Scientist: The target is a DUF2087 domain-containing protein from Halobacteria.
Target sequence: MTHALTYDRDPAAVFADCRDRGRLPRNDALELIVLERLLDDADVTVGETYQKAALNDRLDDAFDDATVRRELVNLGYLQYDNTTNEYTVVKTRLSEAEIRDTTRLADHARDLGVLD
Starting binder sequence: SSLEDKIKVDGDKAKAVLTDEEAERMVRYLEKNPDEFFKATLEEDNTLTVTAAGSESGARLIMLMLLIIIRSQ

Folding the sequences together gives this model.
């Protein structure tokens, strides 16, 4: 039996810090959280195609648009067509398997002493 | 796969019931990682609730990541 524990941190304050710095988190897991939030705020639709400028207009302007688009393509959220300069939204959510493939969560747990 | 099945998402909250071992690991992880950007509450009945205000995806992601981390042993 474990005791009740409330652990309360402010996700909006952490996200605001990323916005103030204009940079995505260095941590792979946190980067996914921020990127999926950016996709939610952009109000995009899976299966729809956006011109680069239209997508930029939907992205939070605190971050570098080219960096965000590149990461979203690299992680499989977007597909880029360089002949039309368009982005197609493939998914806005990663599966458990995709998350494991793109992050080093087990190594992170070891580094933070969960495994000591 | 089996982790996804144990997570219930409702709005900006995600919930999962932990085993006693998972709950002990979760407490240790959360106490050592104060800079993570999420809200988490672990009840006496081992129900973990994660809140990511304004983002249903964020709550789901955080819960999945936390469960992956503490089960990676």
């Amino acid at each position: 039996m474990t005791h009740a524990l409330t652990y309360d941190r402010d996700p909006a304050a952490v996200f605001a810090d990323c916005r103030d710095r204009g940079r995505l988190p260095r941590n792979d897991a946190l980067e996914l959280i921020v990127l999926e939030r950016l996709l939610d705020d952009a109000d995009v639709t899976v299966g729809e195609t956006y011109q680069k400028a239209a997508l930029n207009d939907r992205l939070d302007d605190a971050f570098d648009d080219a960096t965000v688009r590149r990461e979203l393509v690299n992680l499989g959220y977007l597909q880029y067509d360089n002949t039309t300069n368009e982005y197609t939204v493939v998914k806005t959510r990663l599966s458990e398997a995709e998350i494991r493939d793109t992050t080093r969560l087990a190594d992170h747990a070891r580094d933070l002493g969960v495994l000591d | 796969s089996s982790l996804e099945d144990k997570i219930k998402v409702d709005g900006d909250k995600a919930k999962a019931v932990l085993t006693d071992e998972e709950a002990e690991r979760m407490v240790r992880y959360l106490e050592k990682n104060p800079d993570e950007f999420f809200k988490a509450t672990l009840e006496e009945d081992n129900t973990l609730t994660v809140t990511a205000a304004g983002s249903e995806s964020g709550a789901r992601l955080i819960m999945l990541m936390l469960l992956i981390i503490i089960r990676s042993q």
Everything here, structures and outcomes alike, is computed rather than measured: the binding results are in silico predictions resting on a model's score for the interface.

Scientist: Take V27I + K32L + E44T + L61I. How is this variant predicted to bind the target, compared with the parent sequence?

Colleague: Leu61 is on the binder's second helix, packed against the target's Leu32, Ile33, Glu36 and Ile99. Lys32 and Glu44 only graze the target's Gly113 and Met1, and Val27, on the first helix, has no steady contact. The variant is predicted to bind more weakly, so the parent sequence stays. The model can't place it confidently, which leaves no new contacts to read. Isoleucine is as greasy as leucine but branches closer to the backbone, so it may fit that patch less well. With four replacements together, that remains a guess.

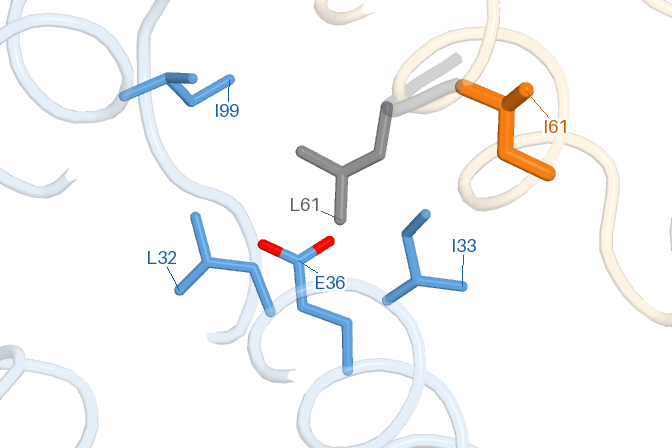
L61I in close-up, laid onto the earlier design's pose, with the old side chain in gray, the new one in orange and the target's Leu32, Ile33, Glu36 and Ile99 in blue. Here and below, any dashes link polar atoms that lie close in one sampled model; the description keeps to bonds found in a majority of the models.

Scientist: Does L30V + R60S + L61E weaken or strengthen the predicted association with the target?

Colleague: Leu61 has the same greasy contacts as before. Its neighbor Arg60 uses its side chain to hydrogen-bond the backbone of the target's Leu94, while the binder's Leu30, on the first helix, touches nothing steadily. The variant weakens the predicted association, and the parent sequence is kept. Again no reliable pose emerges. A likely reason is that Glu61 brings a negative charge to a hydrophobic patch that already has the target's Glu36 beside it, though losing Arg60 could matter too.

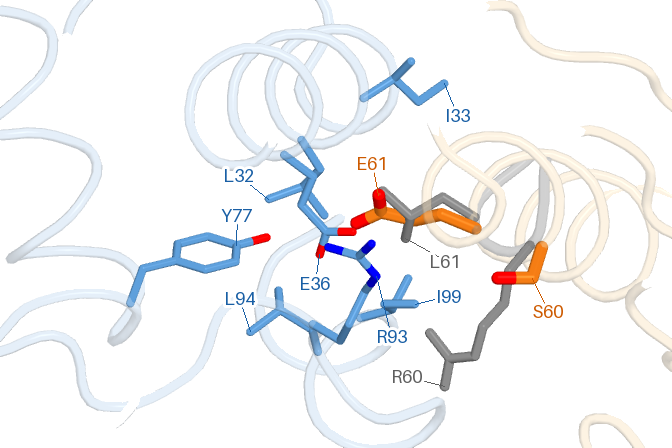
L61E and R60S in close-up, laid onto the earlier design's pose, with the target's Leu32, Ile33, Glu36, Tyr77, Arg93, Leu94 and Ile99.

Scientist: True or false: D5E + K32S + S57T + I69K makes the binder a weaker one, by prediction?

Colleague: Ser57, near the start of the second helix, hydrogen-bonds the target's Glu36 and packs against its Arg93. Further along, Ile69 packs on the target's Ala109. Lys32 brushes Gly113, and Asp5 has no steady contact. True: the variant is predicted to bind more weakly, and the parent sequence doesn't change. The model is unsure how it docks. Threonine keeps serine's hydroxyl, so a lost hydrogen-bonding group isn't the obvious answer, and the contacts leave the cause open.

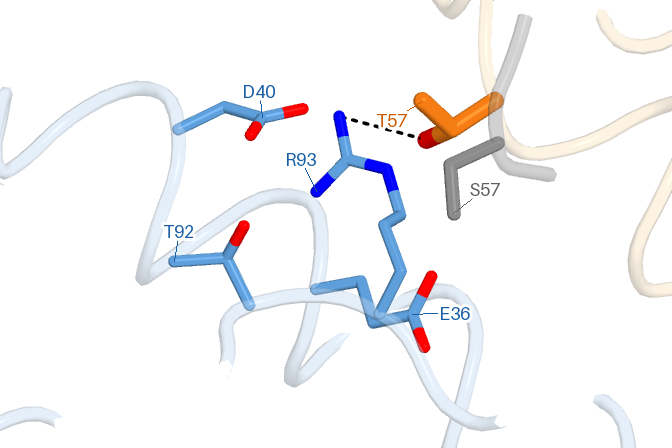
S57T in close-up, with the target's Glu36, Asp40, Thr92 and Arg93.

Scientist: I'd like to know how K39H + L42Q + L61Q compares with the parent sequence in predicted affinity.

Colleague: Leu61 is again the residue with the most to lose, given its packing on Leu32, Ile33, Glu36 and Ile99. Lys39, in a loop, and Leu42, on a strand, lightly touch the target's Tyr7 and His3. The variant falls short of the parent sequence in predicted affinity and isn't carried forward. No trustworthy pose comes with it. Glutamine is about leucine's size but polar, so it probably sits poorly among greasy neighbors. The other two replacements may contribute.

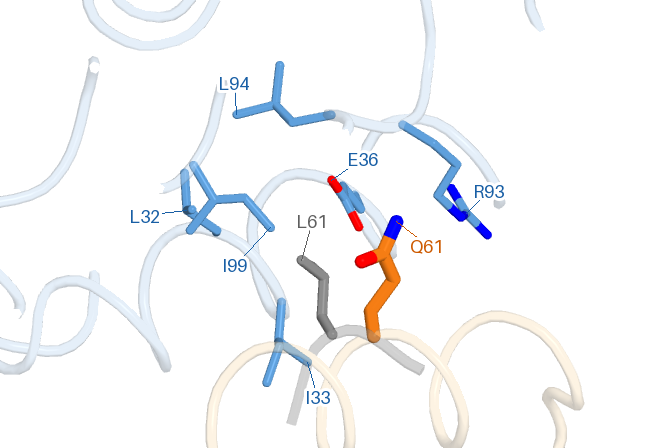
L61Q in close-up, with the target's Leu32, Ile33, Glu36, Arg93, Leu94 and Ile99.

Scientist: Describe the predicted binding of V27I + P34L + E44L + S57L against the parent sequence.

Colleague: Here Ser57 gives up its hydrogen bond to the target's Glu36 and its packing on Arg93. Glu44 has only a light touch on Met1, and Val27 and Pro34 have no steady contact. The variant is predicted to bind more weakly, and the parent sequence stands. Its docking is too uncertain to interpret. Leucine has no polar group to hydrogen-bond Glu36, which may explain part of the drop, but the four replacements can't be separated.

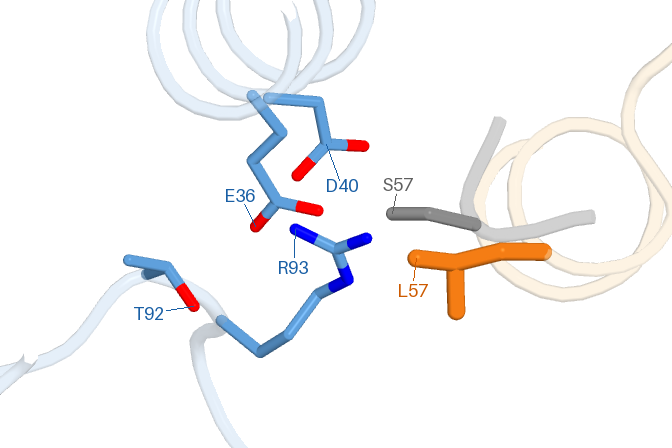
S57L in close-up, with the target's Glu36, Asp40, Thr92 and Arg93.

Scientist: Does D35E + A40G + E56P weaken or strengthen the predicted association?

Colleague: None of the three old residues touches the target steadily. Asp35 is in a loop, Ala40 on a strand and Glu56 at the start of the second helix. The variant strengthens the predicted association, so it becomes the parent sequence. Glu35 now forms a salt bridge with the target's Arg9, plausibly because its side chain is longer than aspartate's. Elsewhere, Ser57 switches its hydrogen bond from Glu36 to Asp40, and Ile62 packs on Pro11. Gly40 and Pro56 make no steady contact, and the gain can't be assigned to any one replacement.

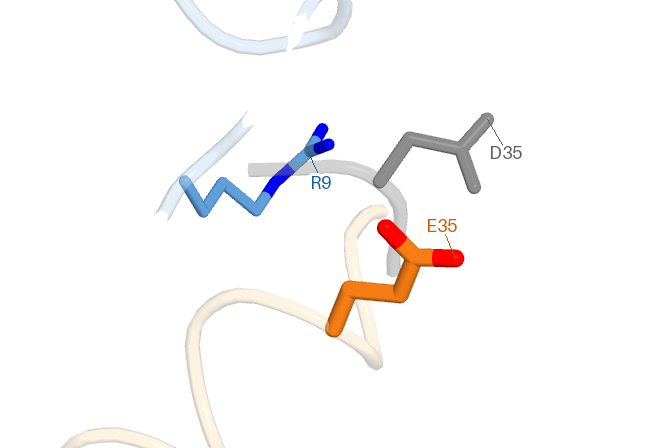
D35E in close-up, the old binder laid onto the new pose, with the target's Arg9.

Scientist: True or false: D10S + K32S + L66A + I69K makes a weaker binder, by prediction?

Colleague: In this parent sequence Ile69 packs on the target's Leu105, and Lys32 brushes Leu112, Gly113 and Val114. Asp10 and Leu66 have no steady contact. False: predicted binding barely shifts, and the parent sequence is retained. The pose moves, and none of the four new residues holds the target. Ser57 loses Asp40 and Met65 loses Leu105, but Arg60 also escapes a like-charged neighbor, Arg93. That relief may offset the losses.

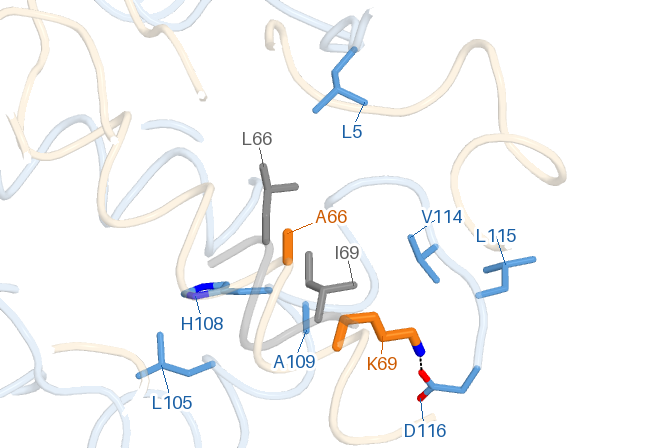
I69K and L66A in close-up, with the target's Leu5, Leu105, His108, Ala109, Val114, Leu115 and Asp116.

Scientist: How does I62W + I69Y + Q73L compare with the parent sequence in predicted affinity?

Colleague: Ile62, on the second helix, packs on the target's Pro11 and Ile33. Ile69 packs on Leu105, and Gln73, near the chain's end, grazes Leu115. The variant falls short in predicted affinity and is set aside. Yet Trp62 packs on Leu30, Ile33 and Leu112, and Tyr69 on Ala109, Val114 and Leu115; only Leu73 is left without a steady contact. More contacts don't mean better predicted binding here. Large aromatic rings may simply be too bulky for this surface.

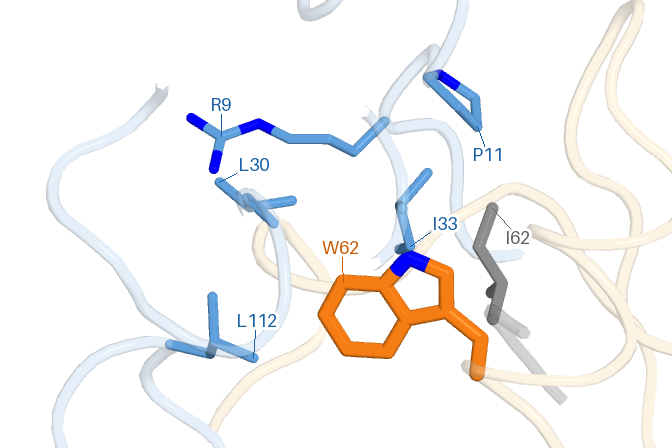
I62W in close-up, with the target's Arg9, Pro11, Leu30, Ile33 and Leu112.

Scientist: Describe how A52G + G58A is predicted to bind, relative to the parent sequence.

Colleague: Ala52, in a loop, packs on the target's Pro11, while Gly58, on the second helix, has no steady contact. The variant is predicted to bind more tightly and becomes the parent sequence. The Pro11 contact changes hands: Ala58 now packs there and Gly52 only brushes it. Alanine's small methyl group adds a greasy surface where glycine has none, which may help, but the pair isn't tested separately.

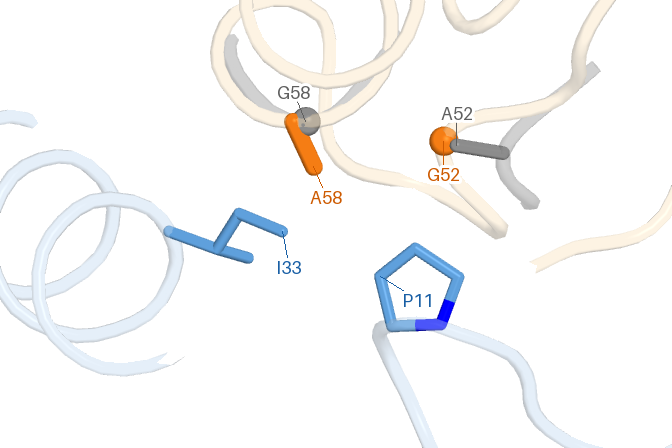
G58A and A52G in close-up, with the target's Pro11 and Ile33.

Scientist: Does A23V + E44S weaken or strengthen the predicted association?

Colleague: Glu44 is better engaged in this parent sequence: its side chain hydrogen-bonds the backbone of the target's Met1 and Thr2 and packs on both. Ala23, on the first helix, has no steady contact, and neither does its valine replacement. The variant does neither; predicted binding is about the same, and the parent sequence stays. Ser44 is shorter and only skims Met1 and Thr2, and Ala58 loses Pro11. In return, Ala53's backbone hydrogen-bonds Arg37, and Ser55 packs on Arg37 and hydrogen-bonds Asp40. Those gains may balance the losses.

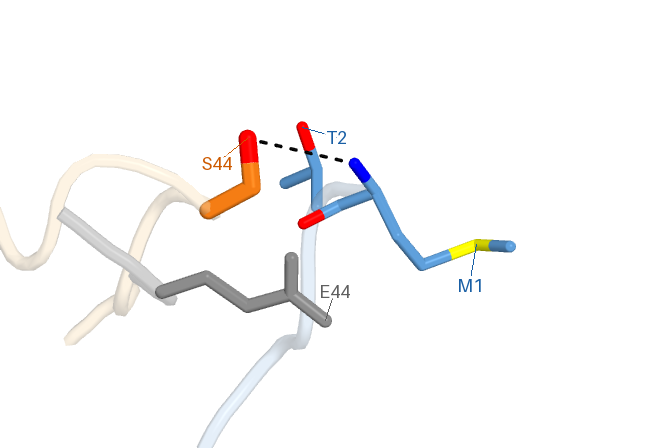
E44S in close-up, with the target's Met1 and Thr2.

Scientist: True or false: E4R + K32A + E35D + E44K makes the binder weaker, by prediction?

Colleague: Two glutamates hold the target's backbone through their side chains: Glu4 at Glu96, and Glu44 at Met1 and Thr2. The binder's Glu35 now sits near the like-charged Asp8, and Lys32 grazes Leu112 and Gly113. True: the variant is predicted to bind more weakly, and the parent sequence is unchanged. Arg4 barely reaches Glu96, and the other three new residues have no steady contact. Losing both glutamate anchors together is a plausible cause, though their shares are unknown.

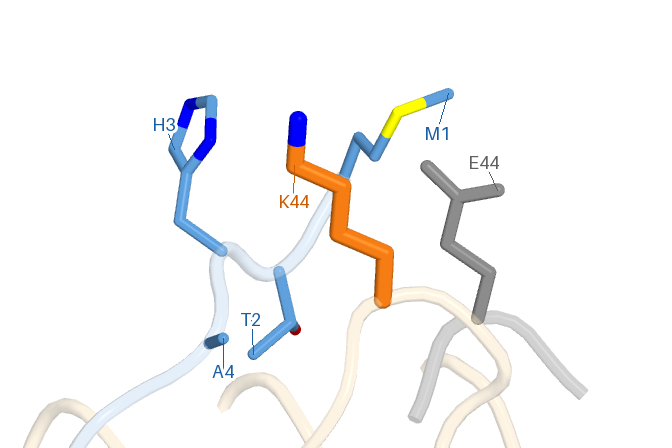
E44K in close-up, with the target's Met1, Thr2, His3 and Ala4.

Scientist: How does E31D + E44S + M65L compare in predicted affinity?

Colleague: Met65, on the second helix, packs on the target's Ala29, Leu32 and Leu105. Glu44 has its contacts with Met1 and Thr2, and Glu31 has none that last. The variant falls far short of the parent sequence in predicted affinity and isn't kept. The model finds no dependable pose. E44S beside A23V leaves predicted binding about level, so it seems an unlikely sole culprit, but the contacts don't settle the matter.

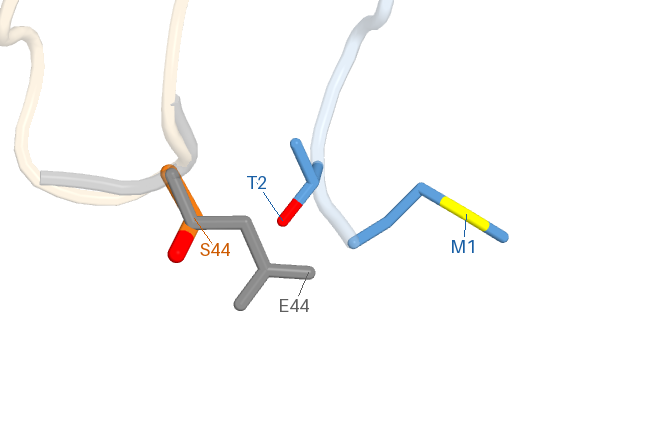
E44S in close-up, laid onto the earlier design's pose, with the target's Met1 and Thr2.

Scientist: Describe the predicted binding of L61M + M65L against the parent sequence.

Colleague: These two neighbors on the second helix face the target's greasy patch: Leu61 on Leu32, Ile33, Glu36 and Ile99, and Met65 on Ala29, Leu32 and Leu105. The variant is predicted to bind more weakly, so the parent sequence holds. Met61 keeps all but Glu36, Leu65 keeps only Ala29, and the binder's Leu30 loses Tyr7. Thinner greasy packing in this pose is the likely reason.

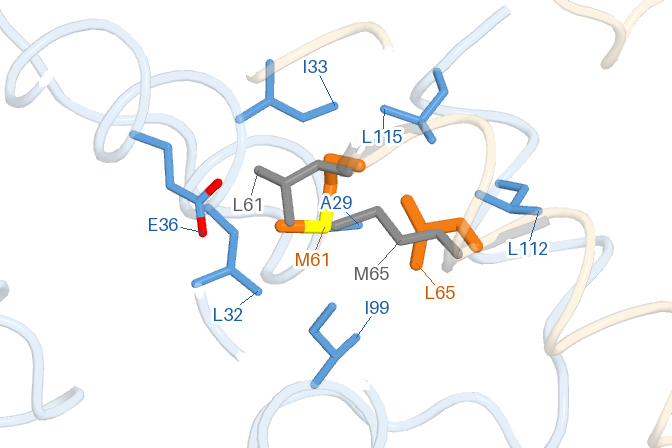
L61M and M65L in close-up, with the target's Ala29, Leu32, Ile33, Glu36, Ile99, Leu112 and Leu115.

Scientist: Does E4D + Y29F + F37K + K39R weaken or strengthen the predicted association?

Colleague: Glu4 hydrogen-bonds the backbone of Glu96, and Tyr29, on the first helix, packs on Leu112 and Val114. Phe37 and Lys39, in a loop, graze Tyr7 and Arg9. The variant does neither; predicted binding is about the same, and the parent sequence remains. Asp4 keeps the backbone hydrogen bond, and Phe29 keeps both its contacts, so tyrosine's hydroxyl looks dispensable. Lys37 and Arg39 still only graze the target. The pose shifts: the binder's Leu30 loses Leu5 and Tyr7, and Gly40 its backbone bond with Leu5, while Leu64 gains Glu96.

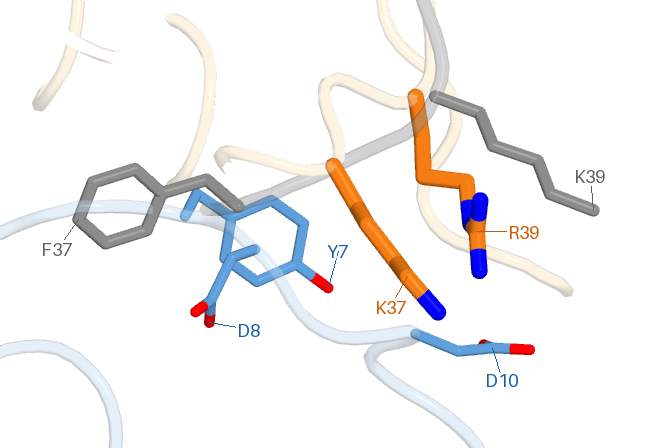
F37K and K39R in close-up, the old binder laid onto the new pose, with the target's Tyr7, Asp8 and Asp10.

Scientist: True or false: E35L + L42S + G52V + I68Y makes a weaker binder, by prediction?

Colleague: Ile68, on the second helix, packs on the target's Glu96, Ile99, Arg100 and Leu105. Leu42 pairs backbone to backbone with His3, Gly52 brushes Pro11, and Glu35 sits near Asp8. True: the variant is predicted to bind more weakly, and the parent sequence stays. The new side chains all find partners: Leu35 on Gly113, Ser42 on Met1, Val52 on Tyr7 and Pro11, and Tyr68 on Ile99, Arg100, Ala106 and Ala109. But the pose shifts, and the backbone bonds of residues 42 and 40 to His3 and Leu5 disappear. Losing both may be what costs it.

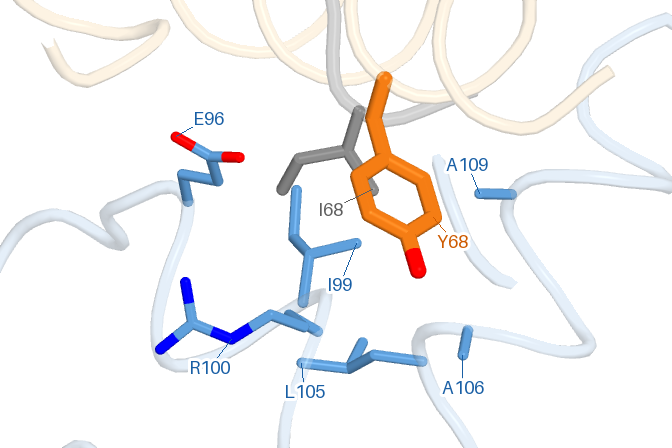
I68Y in close-up, with the target's Glu96, Ile99, Arg100, Leu105, Ala106 and Ala109.

Scientist: How does E44S + L61M + I68V compare with the parent sequence in predicted affinity?

Colleague: The old residues are Glu44 at Met1 and Thr2, Leu61 on its four-residue patch, and Ile68 on Glu96, Ile99, Arg100 and Leu105. The variant falls far short in predicted affinity and is dropped. Met61 keeps all four contacts, and Ser44 still holds Met1 through its backbone. Val68 keeps only Arg100, perhaps because it is smaller than isoleucine. Phe37 gains Leu30 and Ile33, yet that doesn't rescue the prediction.

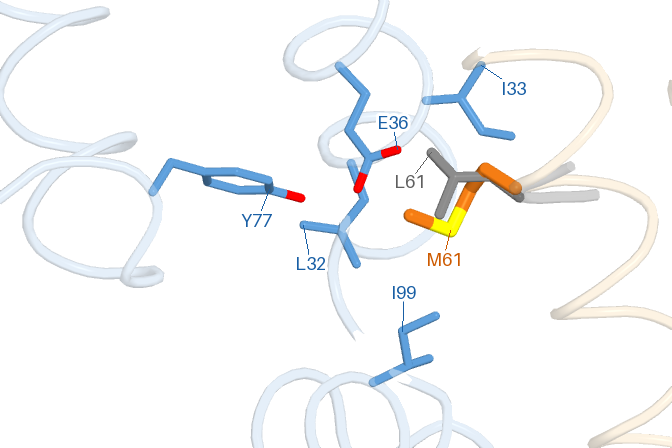
L61M in close-up, with the target's Leu32, Ile33, Glu36, Tyr77 and Ile99.

Scientist: Describe the predicted binding of A23V + F37G + L61M + M65L against the parent sequence.

Colleague: Leu61 and Met65 have their usual greasy contacts, Phe37 grazes Tyr7 and Arg9 from its loop, and Ala23 touches nothing steadily. The variant is predicted to bind far more tightly, and it becomes the parent sequence. Met61 keeps its whole patch, and Leu65 now packs on Ala29, Ile33 and Ile99. The backbones of Glu35 and Lys39 both hydrogen-bond Arg9, perhaps because glycine between them frees the loop. Some contacts go, including Ala58 on Pro11. L61M + M65L without the other two is predicted weaker, so A23V, F37G or both matter in this combination, but which one isn't resolved.

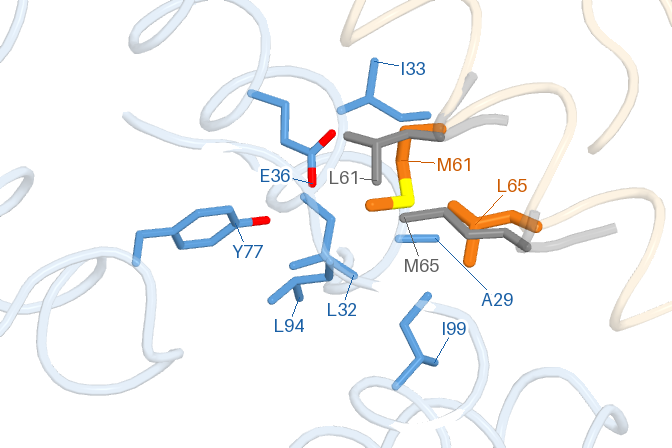
L61M and M65L in close-up, with the target's Ala29, Leu32, Ile33, Glu36, Tyr77, Leu94 and Ile99.

Scientist: Does T41L + A53Y + M61R weaken or strengthen the predicted association?

Colleague: Met61 packs on Leu32, Ile33, Glu36 and Ile99. Thr41, on a strand, packs on Ala4, and Ala53, in a loop, packs on Pro11 and Ala12 while its backbone hydrogen-bonds Arg37. The variant weakens the predicted association greatly, and the parent sequence is kept. No pose can be relied on. Arginine puts a positive charge among greasy side chains, and the nearby Glu36 evidently doesn't make up for it. The other two replacements may also do harm.

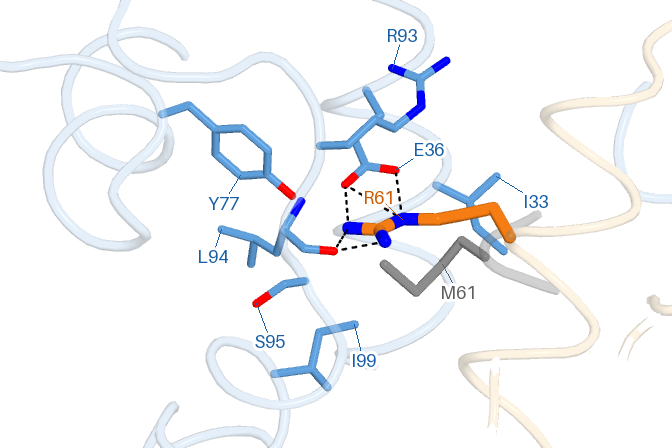
M61R in close-up, with the target's Ile33, Glu36, Tyr77, Arg93, Leu94, Ser95 and Ile99.

Scientist: True or false: R60L + I62G + L65M makes the binder weaker, by prediction?

Colleague: Arg60 forms a salt bridge with the target's Glu36, hydrogen-bonds the backbone of Leu94 and packs on Arg93 despite the like charge. Ile62 packs on Pro11 and Ile33, and Leu65 on Ala29, Ile33 and Ile99. True: it is predicted to be far weaker, and the parent sequence stands. The docking is again uncertain. Leucine can't form Arg60's salt bridge, and glycine has no side chain to replace Ile62's packing, so either loss could contribute.

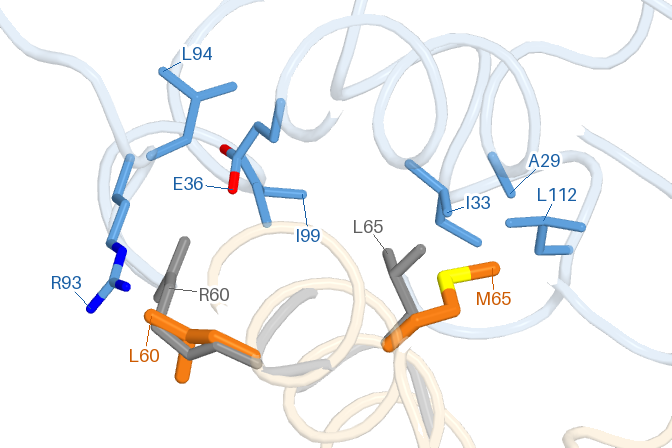
R60L and L65M in close-up, laid onto the earlier design's pose, with the target's Ala29, Ile33, Glu36, Arg93, Leu94, Ile99 and Leu112.

Scientist: Which sequence is the overall best?

Colleague: The one that adds A23V + F37G + L61M + M65L to the two sets carried forward earlier, D35E + A40G + E56P and A52G + G58A. It is predicted to bind far more tightly than the starting sequence.
Best binder sequence: SSLEDKIKVDGDKAKAVLTDEEVERMVRYLEKNPEEGFKGTLEEDNTLTVTGAGSPSAARMIMLLLLIIIRSQ

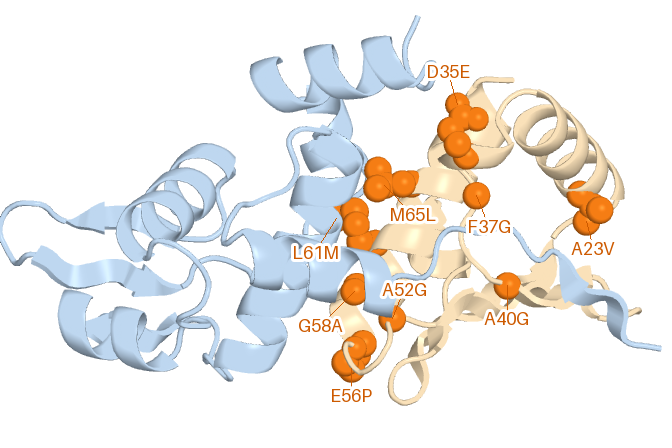
The whole final complex, with the target in pale blue, the binder in pale orange and the side chains that differ from the start as orange spheres.

Scientist: What does this target want from a binder?

Colleague: The predictions favor a greasy second helix set against the target's Ala29, Leu32, Ile33 and Ile99. Position 61 wants leucine or methionine; every variant with isoleucine, glutamine or a charged residue there is predicted weaker. Leucine at 65 suits the best design, but its value depends on what accompanies it. Isoleucine looks preferable at 62 and 68, where larger aromatics and smaller residues all appear in weaker variants.

Around that core, the predictions favor polar anchors: Arg60 for Glu36 and the backbone of Leu94, serine at 57 and 55 for Asp40, and an acidic residue at 4 for the backbone of Glu96. Glu44 helps hold Met1, though serine there is tolerated in one pairing. Strand residues 40 and 42 pair with Leu5 and His3 through their backbones, and small residues suit 52, 53 and 58 near Pro11. Glycine at 37 belongs to the best combination, without proof that it drives the gain.

What to avoid is charge or polarity at 61, bulky rings at 62 and 68, and the loss of several anchors at once. Most replacements are tested in groups, so these are leanings rather than rules, and whether any of these designs really binds is unknown.